The target is a short-chain dehydrogenase/reductase (SDR) from Rhodobacterales.

Target sequence: MDRALIIGASGGIGQAICTALTAQHGVAVNGLSRREDGLDVTDETSIARCLAAIDGPFDLILVATGILEGAGHPPEKALKEVSAAQMADQFAVNAIGPLLVLKHALRLMPRDRRSVIAVLSARVGSIGDNRLGGWYSYRMAKAALNQGLHTAAIELGRTHKRAICVALHPGTVRTPFTADYAARHKTVAPEESATNLLRVIDGLTPKDSGGFFDWAGKPVPW

Starting minibinder: SFERNRAEYERILDLYQTGAASREELIDLAREALDATAAAVEEGDSAEDRELLDKLGDLGFFIQQM

Predicted starting complex, target first:
């Protein structure tokens, strides 16, 4: 791997990935973020501007964006708590935005060698693994993301034979999500998540394109 | 009862935090606790039962992310 592009580079996982890649000899890392570059995944104009300003190709493009809570709303634990506004916010950030990043990043992918575009998803976006319910907007947004990525992987496979497009579950990474619950959560440091994700990425082959994998490299059912 | 359901929540939380139970065991326990606490909410609809159901929902989410 010679060149990597990290979207969401100022976020916890994104920053940790940038740090880990910079430590590797010979890897050139480009980071883009909302804070540093104005790349707002809810604003397609900002996505187009930021990605048009850089030249490819990149061997890795990682989209490390997303939110767990939308627009100041707590996660839904029952159907009666669902609102259109909360759903729209989750879809805008966690589904629509990352797919629009992929749309504008396509020109930055090589046609003639191995490359990976990976997007952070979540295990709870799996329909096949969903046994407890709850968290409607987040689950729906991540499931929608997975469908978009799978569809894009099929199309990309027609034009970029060596390209690999995947959804990755990073684990439960330490966040300030709920202060009173944080001390009780089993979380992974961003640095450990980054190490795990990069190991998974290094092991992928074109036959894995369109897949959904966790931080240990295990397939997650759709 | 609320006390029984609350004790089960605390037990599942401890097993989750200490790693003493597998993901599959924790999912089964959480499902049963959610079922029991949801039934209590349907029967009495107390603020205590609703709060416990909310906490179980959060715990179940993090268990599923394992």
């Amino acid at each position: 791997m010679d060149r990597a592009l990290i979207i969401g580079a100022s976020g916890g996982i994104g920053q940790a990935i940038c740090t880990a890649l910079t430590a590797q000899h010979g890897v050139a890392v480009n980071g883009l973020s909302r804070r540093e570059d104005g790349l707002d995944v809810t604003d397609e104009t900002s996505i187009a501007r930021c990605l048009a300003a850089i030249d490819g190709p990149f061997d890795l493009i990682l989209v490390a964006t997303g939110i767990l809570e939308g627009a100041g709303h707590p996660p839904e634990k029952a159907l009666k708590e669902v609102s259109a506004a909360q759903m729209a916010d989750q879809f805008a950030v966690n589904a629509i935005g990352p797919l629009l990043v992929l749309k504008h990043a396509l020109r930055l992918m090589p046609r003639d060698r191995r490359s990976v575009i990976a997007v952070l998803s979540a295990r709870v976006g799996s329909i096949g693994d969903n046994r407890l319910g709850g968290w409607y907007s987040y689950r729906m947004a991540k499931a929608a993301l997975n469908q978009g990525l799978h569809t894009a992987a099929i199309e990309l496979g027609r034009t970029h034979k060596r390209a690999i497009c995947v959804a990755l579950h990073p684990g439960t990474v330490r966040t300030p999500f709920t202060a009173d619950y944080a001390a009780r959560h089993k979380t992974v440091a961003p640095e450990e998540s980054a190490t795990n994700l990069l190991r998974v990425i290094d092991g992928l082959t074109p036959k894995d394109s369109g897949g959904f994998f966790d931080w240990a490299g295990k397939p997650v059912p759709w | 009862s609320f006390e029984r359901n609350r004790a089960e929540y605390e037990r599942i939380l401890d097993l989750y935090q200490t790693g003493a139970a597998s993901r599959e065991e924790l999912i089964d326990l959480a499902r049963e606790a959610l079922d029991a606490t949801a039934a209590a909410v349907e029967e009495g609809d107390s603020a205590e039962d609703r709060e416990l159901l909310d906490k179980l929902g959060d715990l179940g989410f993090f268990i599923q992310q394992m």

All structures and outcomes here come from computed predictions, and no affinity has been measured.

The first variant combines Y9R in helix 1, D54A in helix 3 and M66D at the C-terminus, and is predicted to be strongly deleterious. Binder Ala54 cannot keep the aspartate's salt bridge to target Lys77, and the backbone hydrogen bond from position 66 to target Arg123 disappears as the binder shifts. Position 9 only grazes the target, before and after. With no single cause identifiable, the starting design is retained.

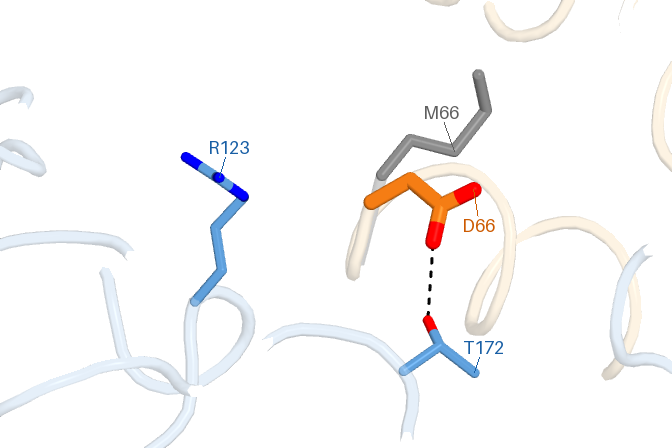
M66D near target Arg123 and Thr172, with the old side chain gray, the new one orange and target residues blue. Only one of the repeated predictions is pictured each time, with dashes for its possible hydrogen bonds; the text follows the consensus of the predictions, so the two can differ.

D58F and F61I, both in helix 3, give a poorer predicted binder and are dropped. Binder Phe58 trades a salt bridge with target Lys77 for nonpolar packing. Binder Phe61 lies against target Leu68, Val124, Trp135 and Tyr138, whereas the smaller isoleucine reaches only Val124 and Trp135, suggesting that it underfills this hydrophobic pocket.

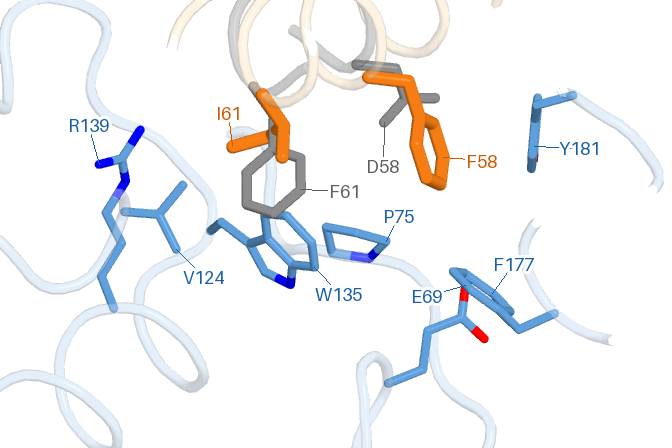
F61I and D58F among target Pro75, Val124, Trp135, Phe177 and Tyr181.

Q17N in helix 1 with K55H in helix 3 is predicted to be beneficial. Like the glutamine, binder Asn17 hydrogen-bonds to the backbone of target Arg184, but it also reaches that of Lys186. Binder His55 bonds to target Arg184, where the lysine had no lasting contact. Either may help secure this target loop, and the variant becomes the best design so far.

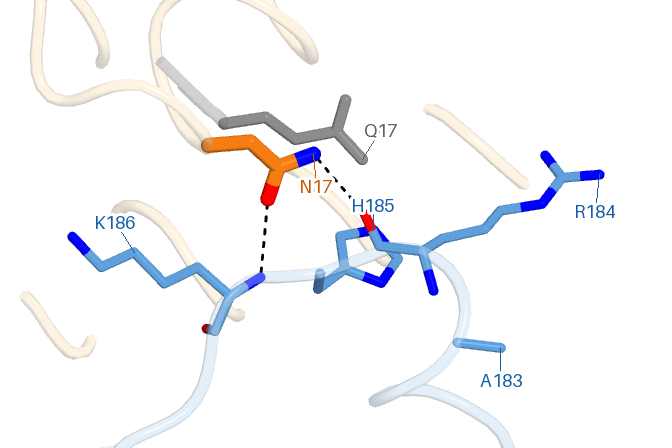
Q17N beside target Arg184, His185 and Lys186.

Adding D54G, Q64D and Q65N in helix 3 makes binding more likely, by the model. At binder position 64, a hydrogen bond to target Arg139 becomes a salt bridge, and the aspartate bonds to the backbone of both Arg131 and Leu132. Binder Asn65 keeps the glutamine's bonds to target Arg123, Val124 and His169 and adds one to Thr172. These gains plausibly outweigh the salt bridge to target Lys77 that binder Gly54 gives up. All three mutations carry forward.

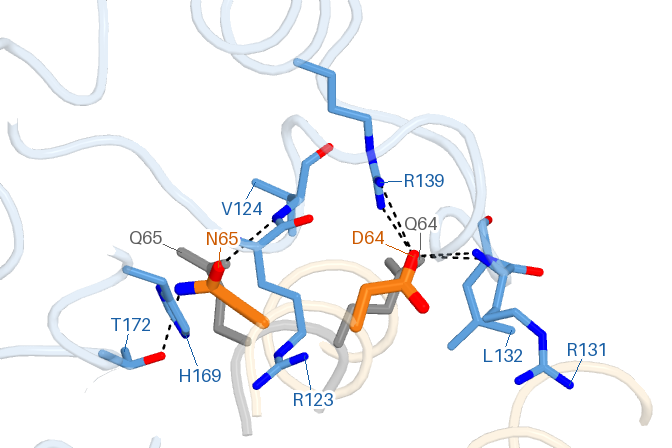
Q64D and Q65N with target Arg123, Val124, Arg131, Leu132, Arg139, His169 and Thr172.

The pairing of D28A in helix 2 with G57V in helix 3 is predicted to be highly deleterious and is discarded. No reliable binding arrangement emerges. Beforehand, binder Asp28 has no persistent target contact and Gly57 only brushes target Trp135, so lost contacts do not explain the result.

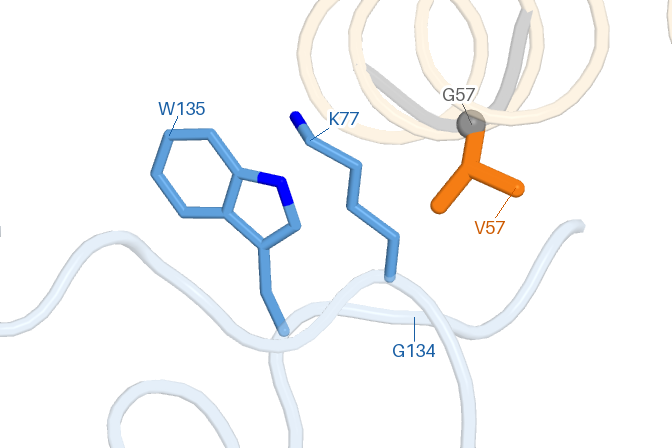
G57V overlaid on the earlier pose, near target Lys77, Gly134 and Trp135.

E10D in helix 1, with R50M and G54F in helix 3, yields a much poorer predicted binder, also set aside. The model cannot place it confidently. Of the three original binder residues, only Gly54 even grazes the target, at Lys77. A phenyl ring might crowd that spot, though its effect is not isolated.

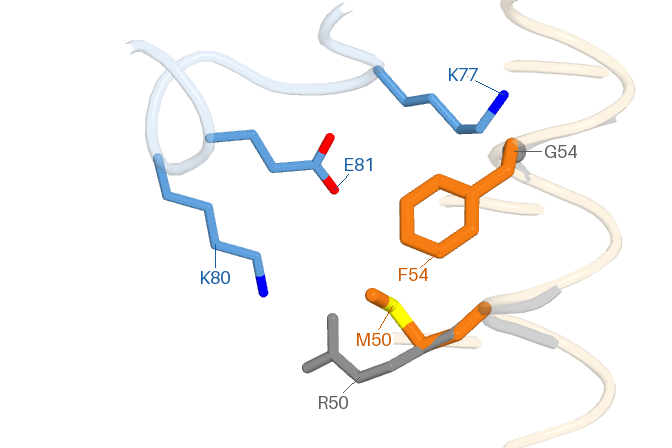
G54F and R50M overlaid on the earlier pose, near target Lys77, Lys80 and Glu81.

With L34I in helix 2 and G60F in helix 3, binding is far less likely, by the model. Both positions start in light contact with target Leu132. Binder Ile34 loses touch and Phe60 packs against it, while binder Asp58 and Phe62 lose contacts with target Trp135. The added bulk may disturb the seating of helix 3, and neither mutation is kept.

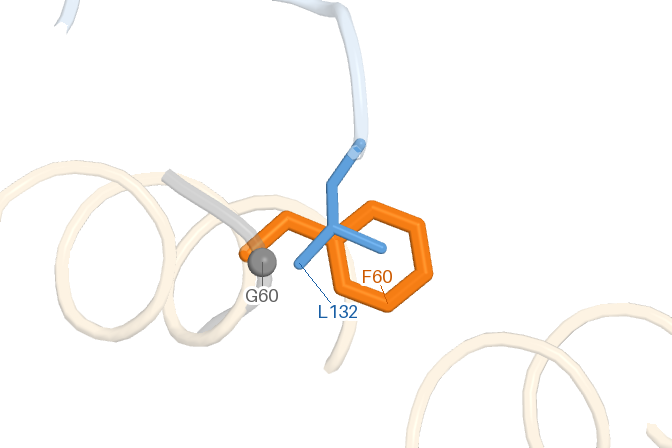
G60F beside target Leu132.

The helix 2 mutations I27Y and L34M are together predicted to be deleterious and are rejected. Binder Tyr27 rests on target Arg131 and Leu132 as the isoleucine did, and Met34 packs more fully on Leu132. However, binder Arg23 loses its hydrogen bond to the backbone of target Asp129, so the larger tyrosine may displace its neighbors.

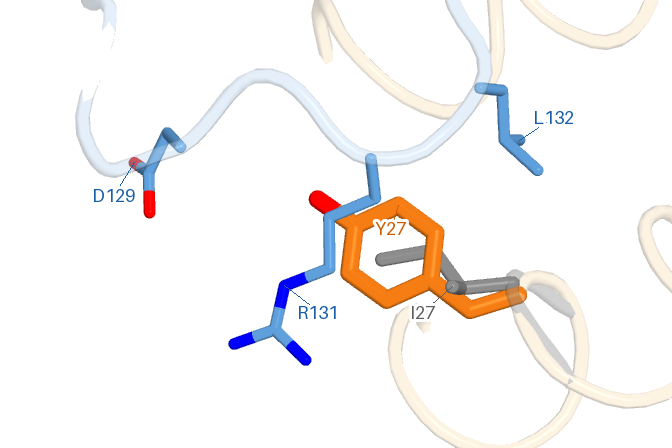
I27Y with target Asp129, Arg131 and Leu132.

Y16A in helix 1 plus R50L in helix 3 is predicted to be neutral, leaving the best design so far unchanged. Alanine removes binder Tyr16's packing on target His185 and Lys186 and its hydrogen bonds to Lys186; position 50 stays clear of the target. Binder Asn17 and Leu59 now pack on Lys186 and His185, respectively, which may compensate.

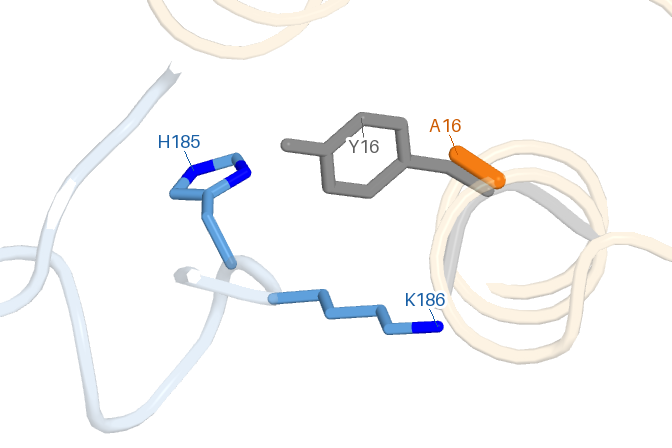
Y16A next to target His185 and Lys186.

Combining Y9L in helix 1, E24D in helix 2 and the terminal M66K produces a poorer predicted binder, which is not adopted. Binder position 24 keeps its salt bridge to target Arg131, position 66 keeps its backbone bond to Arg123, and position 9 loses only a glancing contact with Arg184. These small differences explain little, although binder Phe62 also comes off target Trp135.

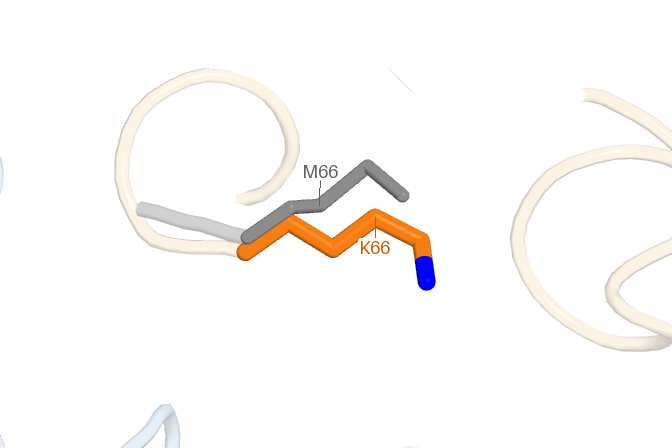
M66K, with no target residue near enough to be drawn.

R23D in helix 2 and R50E in helix 3 are jointly predicted to be severely deleterious and go no further. The variant has no dependable placement on the target. Binder Arg50 makes no stable contact, but Arg23 forms a salt bridge and a hydrogen bond with target Asp129. Although target Arg123 and Arg131 are nearby, an aspartate here would lose that bridge and could repel Asp129.

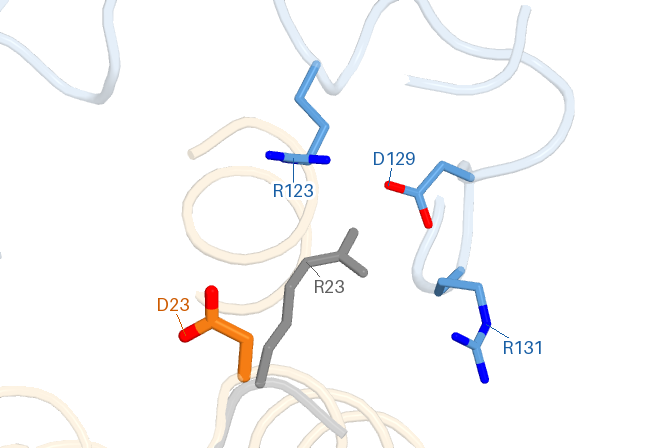
R23D overlaid on the earlier pose, with target Arg123, Asp129 and Arg131.

The variant carrying E24M in helix 2 and N65D in helix 3 is much less likely to bind, by the model, and is abandoned. Binder Met24 forfeits the salt bridge to target Arg131. The binder moves, and its Asp65 leaves the asparagine's hydrogen-bond network to lie by target Lys77 and Glu81. Unlike an amide, a carboxylate cannot donate hydrogen bonds to backbone carbonyls, which may contribute.

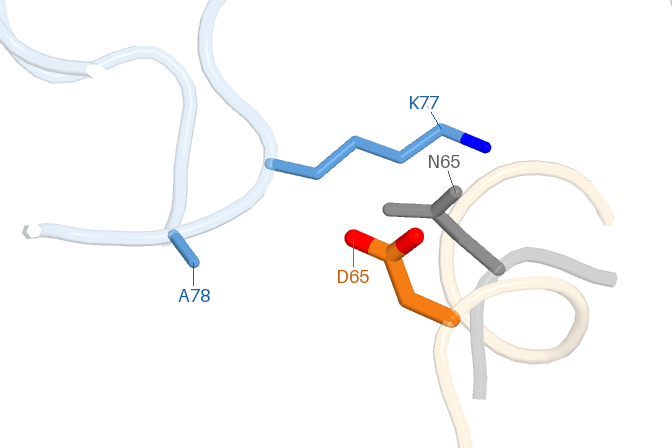
N65D near target Lys77 and Ala78, with the old binder overlaid on the new pose.

F61W in helix 3 with the terminal M66F gives a far poorer predicted binder, and both are dropped. No convincing complex forms. Tryptophan may be too large for binder Phe61's pocket between target Leu68, Val124, Trp135 and Tyr138, but the new ring at position 66, previously held through its backbone to target Arg123, could also interfere.

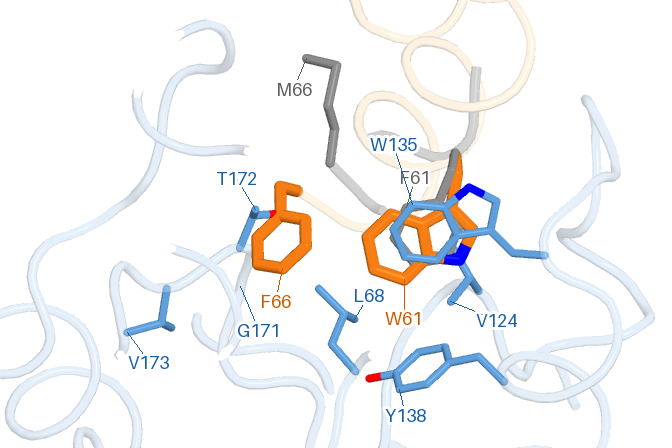
F61W and M66F overlaid on the earlier pose, among target Leu68, Val124, Trp135, Tyr138 and Thr172.

E42A in helix 2 together with G57V in helix 3 is predicted to be beneficial, and this becomes the best design so far. Position 42 has no lasting target contact in either form. Binder Val57 packs on target Lys77, which the glycine did not, and binder Asp58 now packs on target Trp135. Valine also suits a helix better than glycine. Its opposite outcome alongside D28A shows that the accompanying mutation matters, even away from the interface.

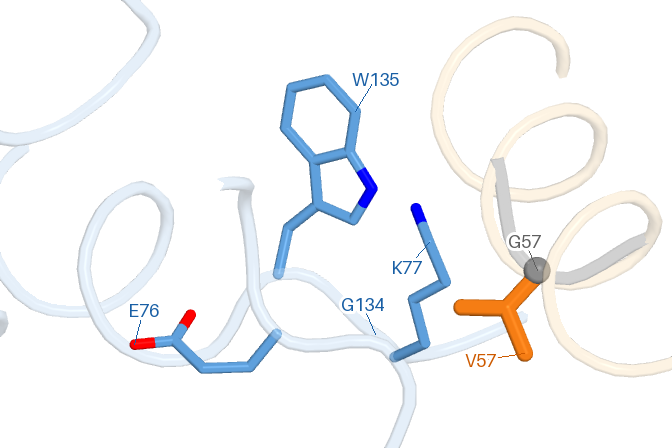
G57V with target Glu76, Lys77, Gly134 and Trp135.

By the model, G54H and F61E in helix 3 make binding much less likely, and they are not retained. The binder shifts: its His54 meets target Trp215 instead of Lys77, and its Glu61 merely grazes target Phe177, with the phenylalanine's packing gone. The cost of burying a charge in that hydrophobic pocket is a plausible cause.

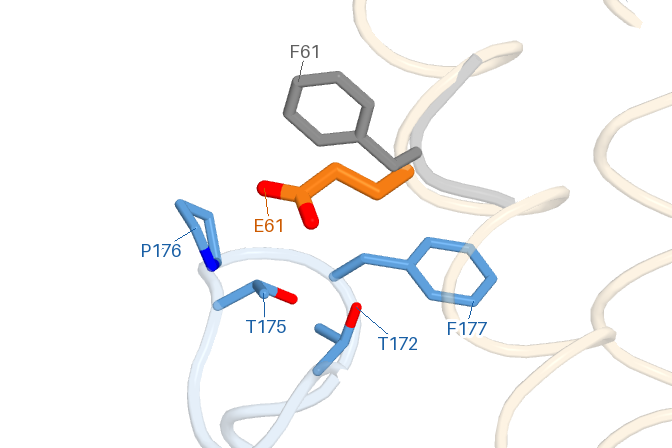
F61E near target Thr172, Thr175, Pro176 and Phe177, with the old binder overlaid on the new pose.

R31I in helix 2 with N65F in helix 3 is a poorer predicted binder, so the best design so far stands. Binder Ile31 removes a like-charge encounter with target Arg131 and packs on Leu132. Binder Phe65 packs broadly, including on target Val124, Tyr138 and His169, but loses the hydrogen bonds to Arg123, Val124 and Thr172. Added packing seems not to replace these polar links.

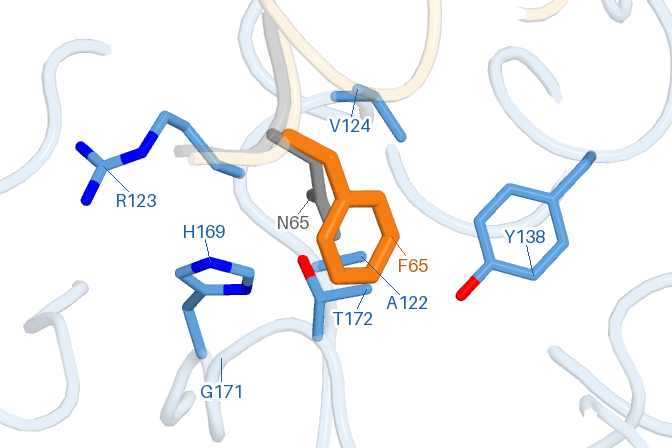
N65F among target Ala122, Arg123, Val124, Tyr138, His169, Gly171 and Thr172.

The best design overall carries Q17N, E42A, D54G, K55H, G57V, Q64D and Q65N. It is a far better predicted binder than the start, with a confidently modelled interface.

Final sequence: SFERNRAEYERILDLYNTGAASREELIDLAREALDATAAAVAEGDSAEDRELLGHLVDLGFFIDNM

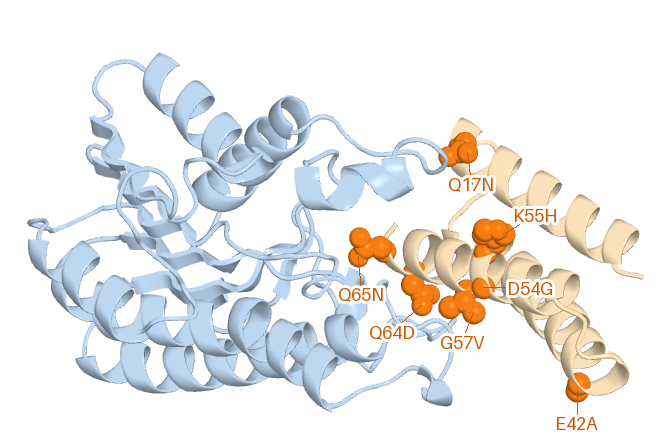
The final complex, with the target pale blue, the binder pale orange and the side chains that differ from the start as orange spheres.

Although no mutation was tried alone, the predictions favor an interface centered on binder helix 3. It has phenylalanine at 61 in the pocket formed by target Leu68, Val124, Trp135 and Tyr138, and another at 62 against Trp135 and Tyr181. Aspartate at 64 pairs with target Arg139, and a neutral amide at 65 bonds to the backbone of Arg123 and Val124. Valine at 57 and aspartate at 58 engage target Lys77.

On binder helix 2, the predictions favor arginine at 23 for target Asp129, an acid at 24 for Arg131, and isoleucine at 27 against Leu132. On helix 1, asparagine at 17 suits the backbone of target Arg184 and Lys186, while the tyrosine at 16 appears replaceable. They argue against resizing or charging position 61, putting an acid at 23, replacing the amide at 65 with an acid or a ring, and adding bulky rings at 54 or 60.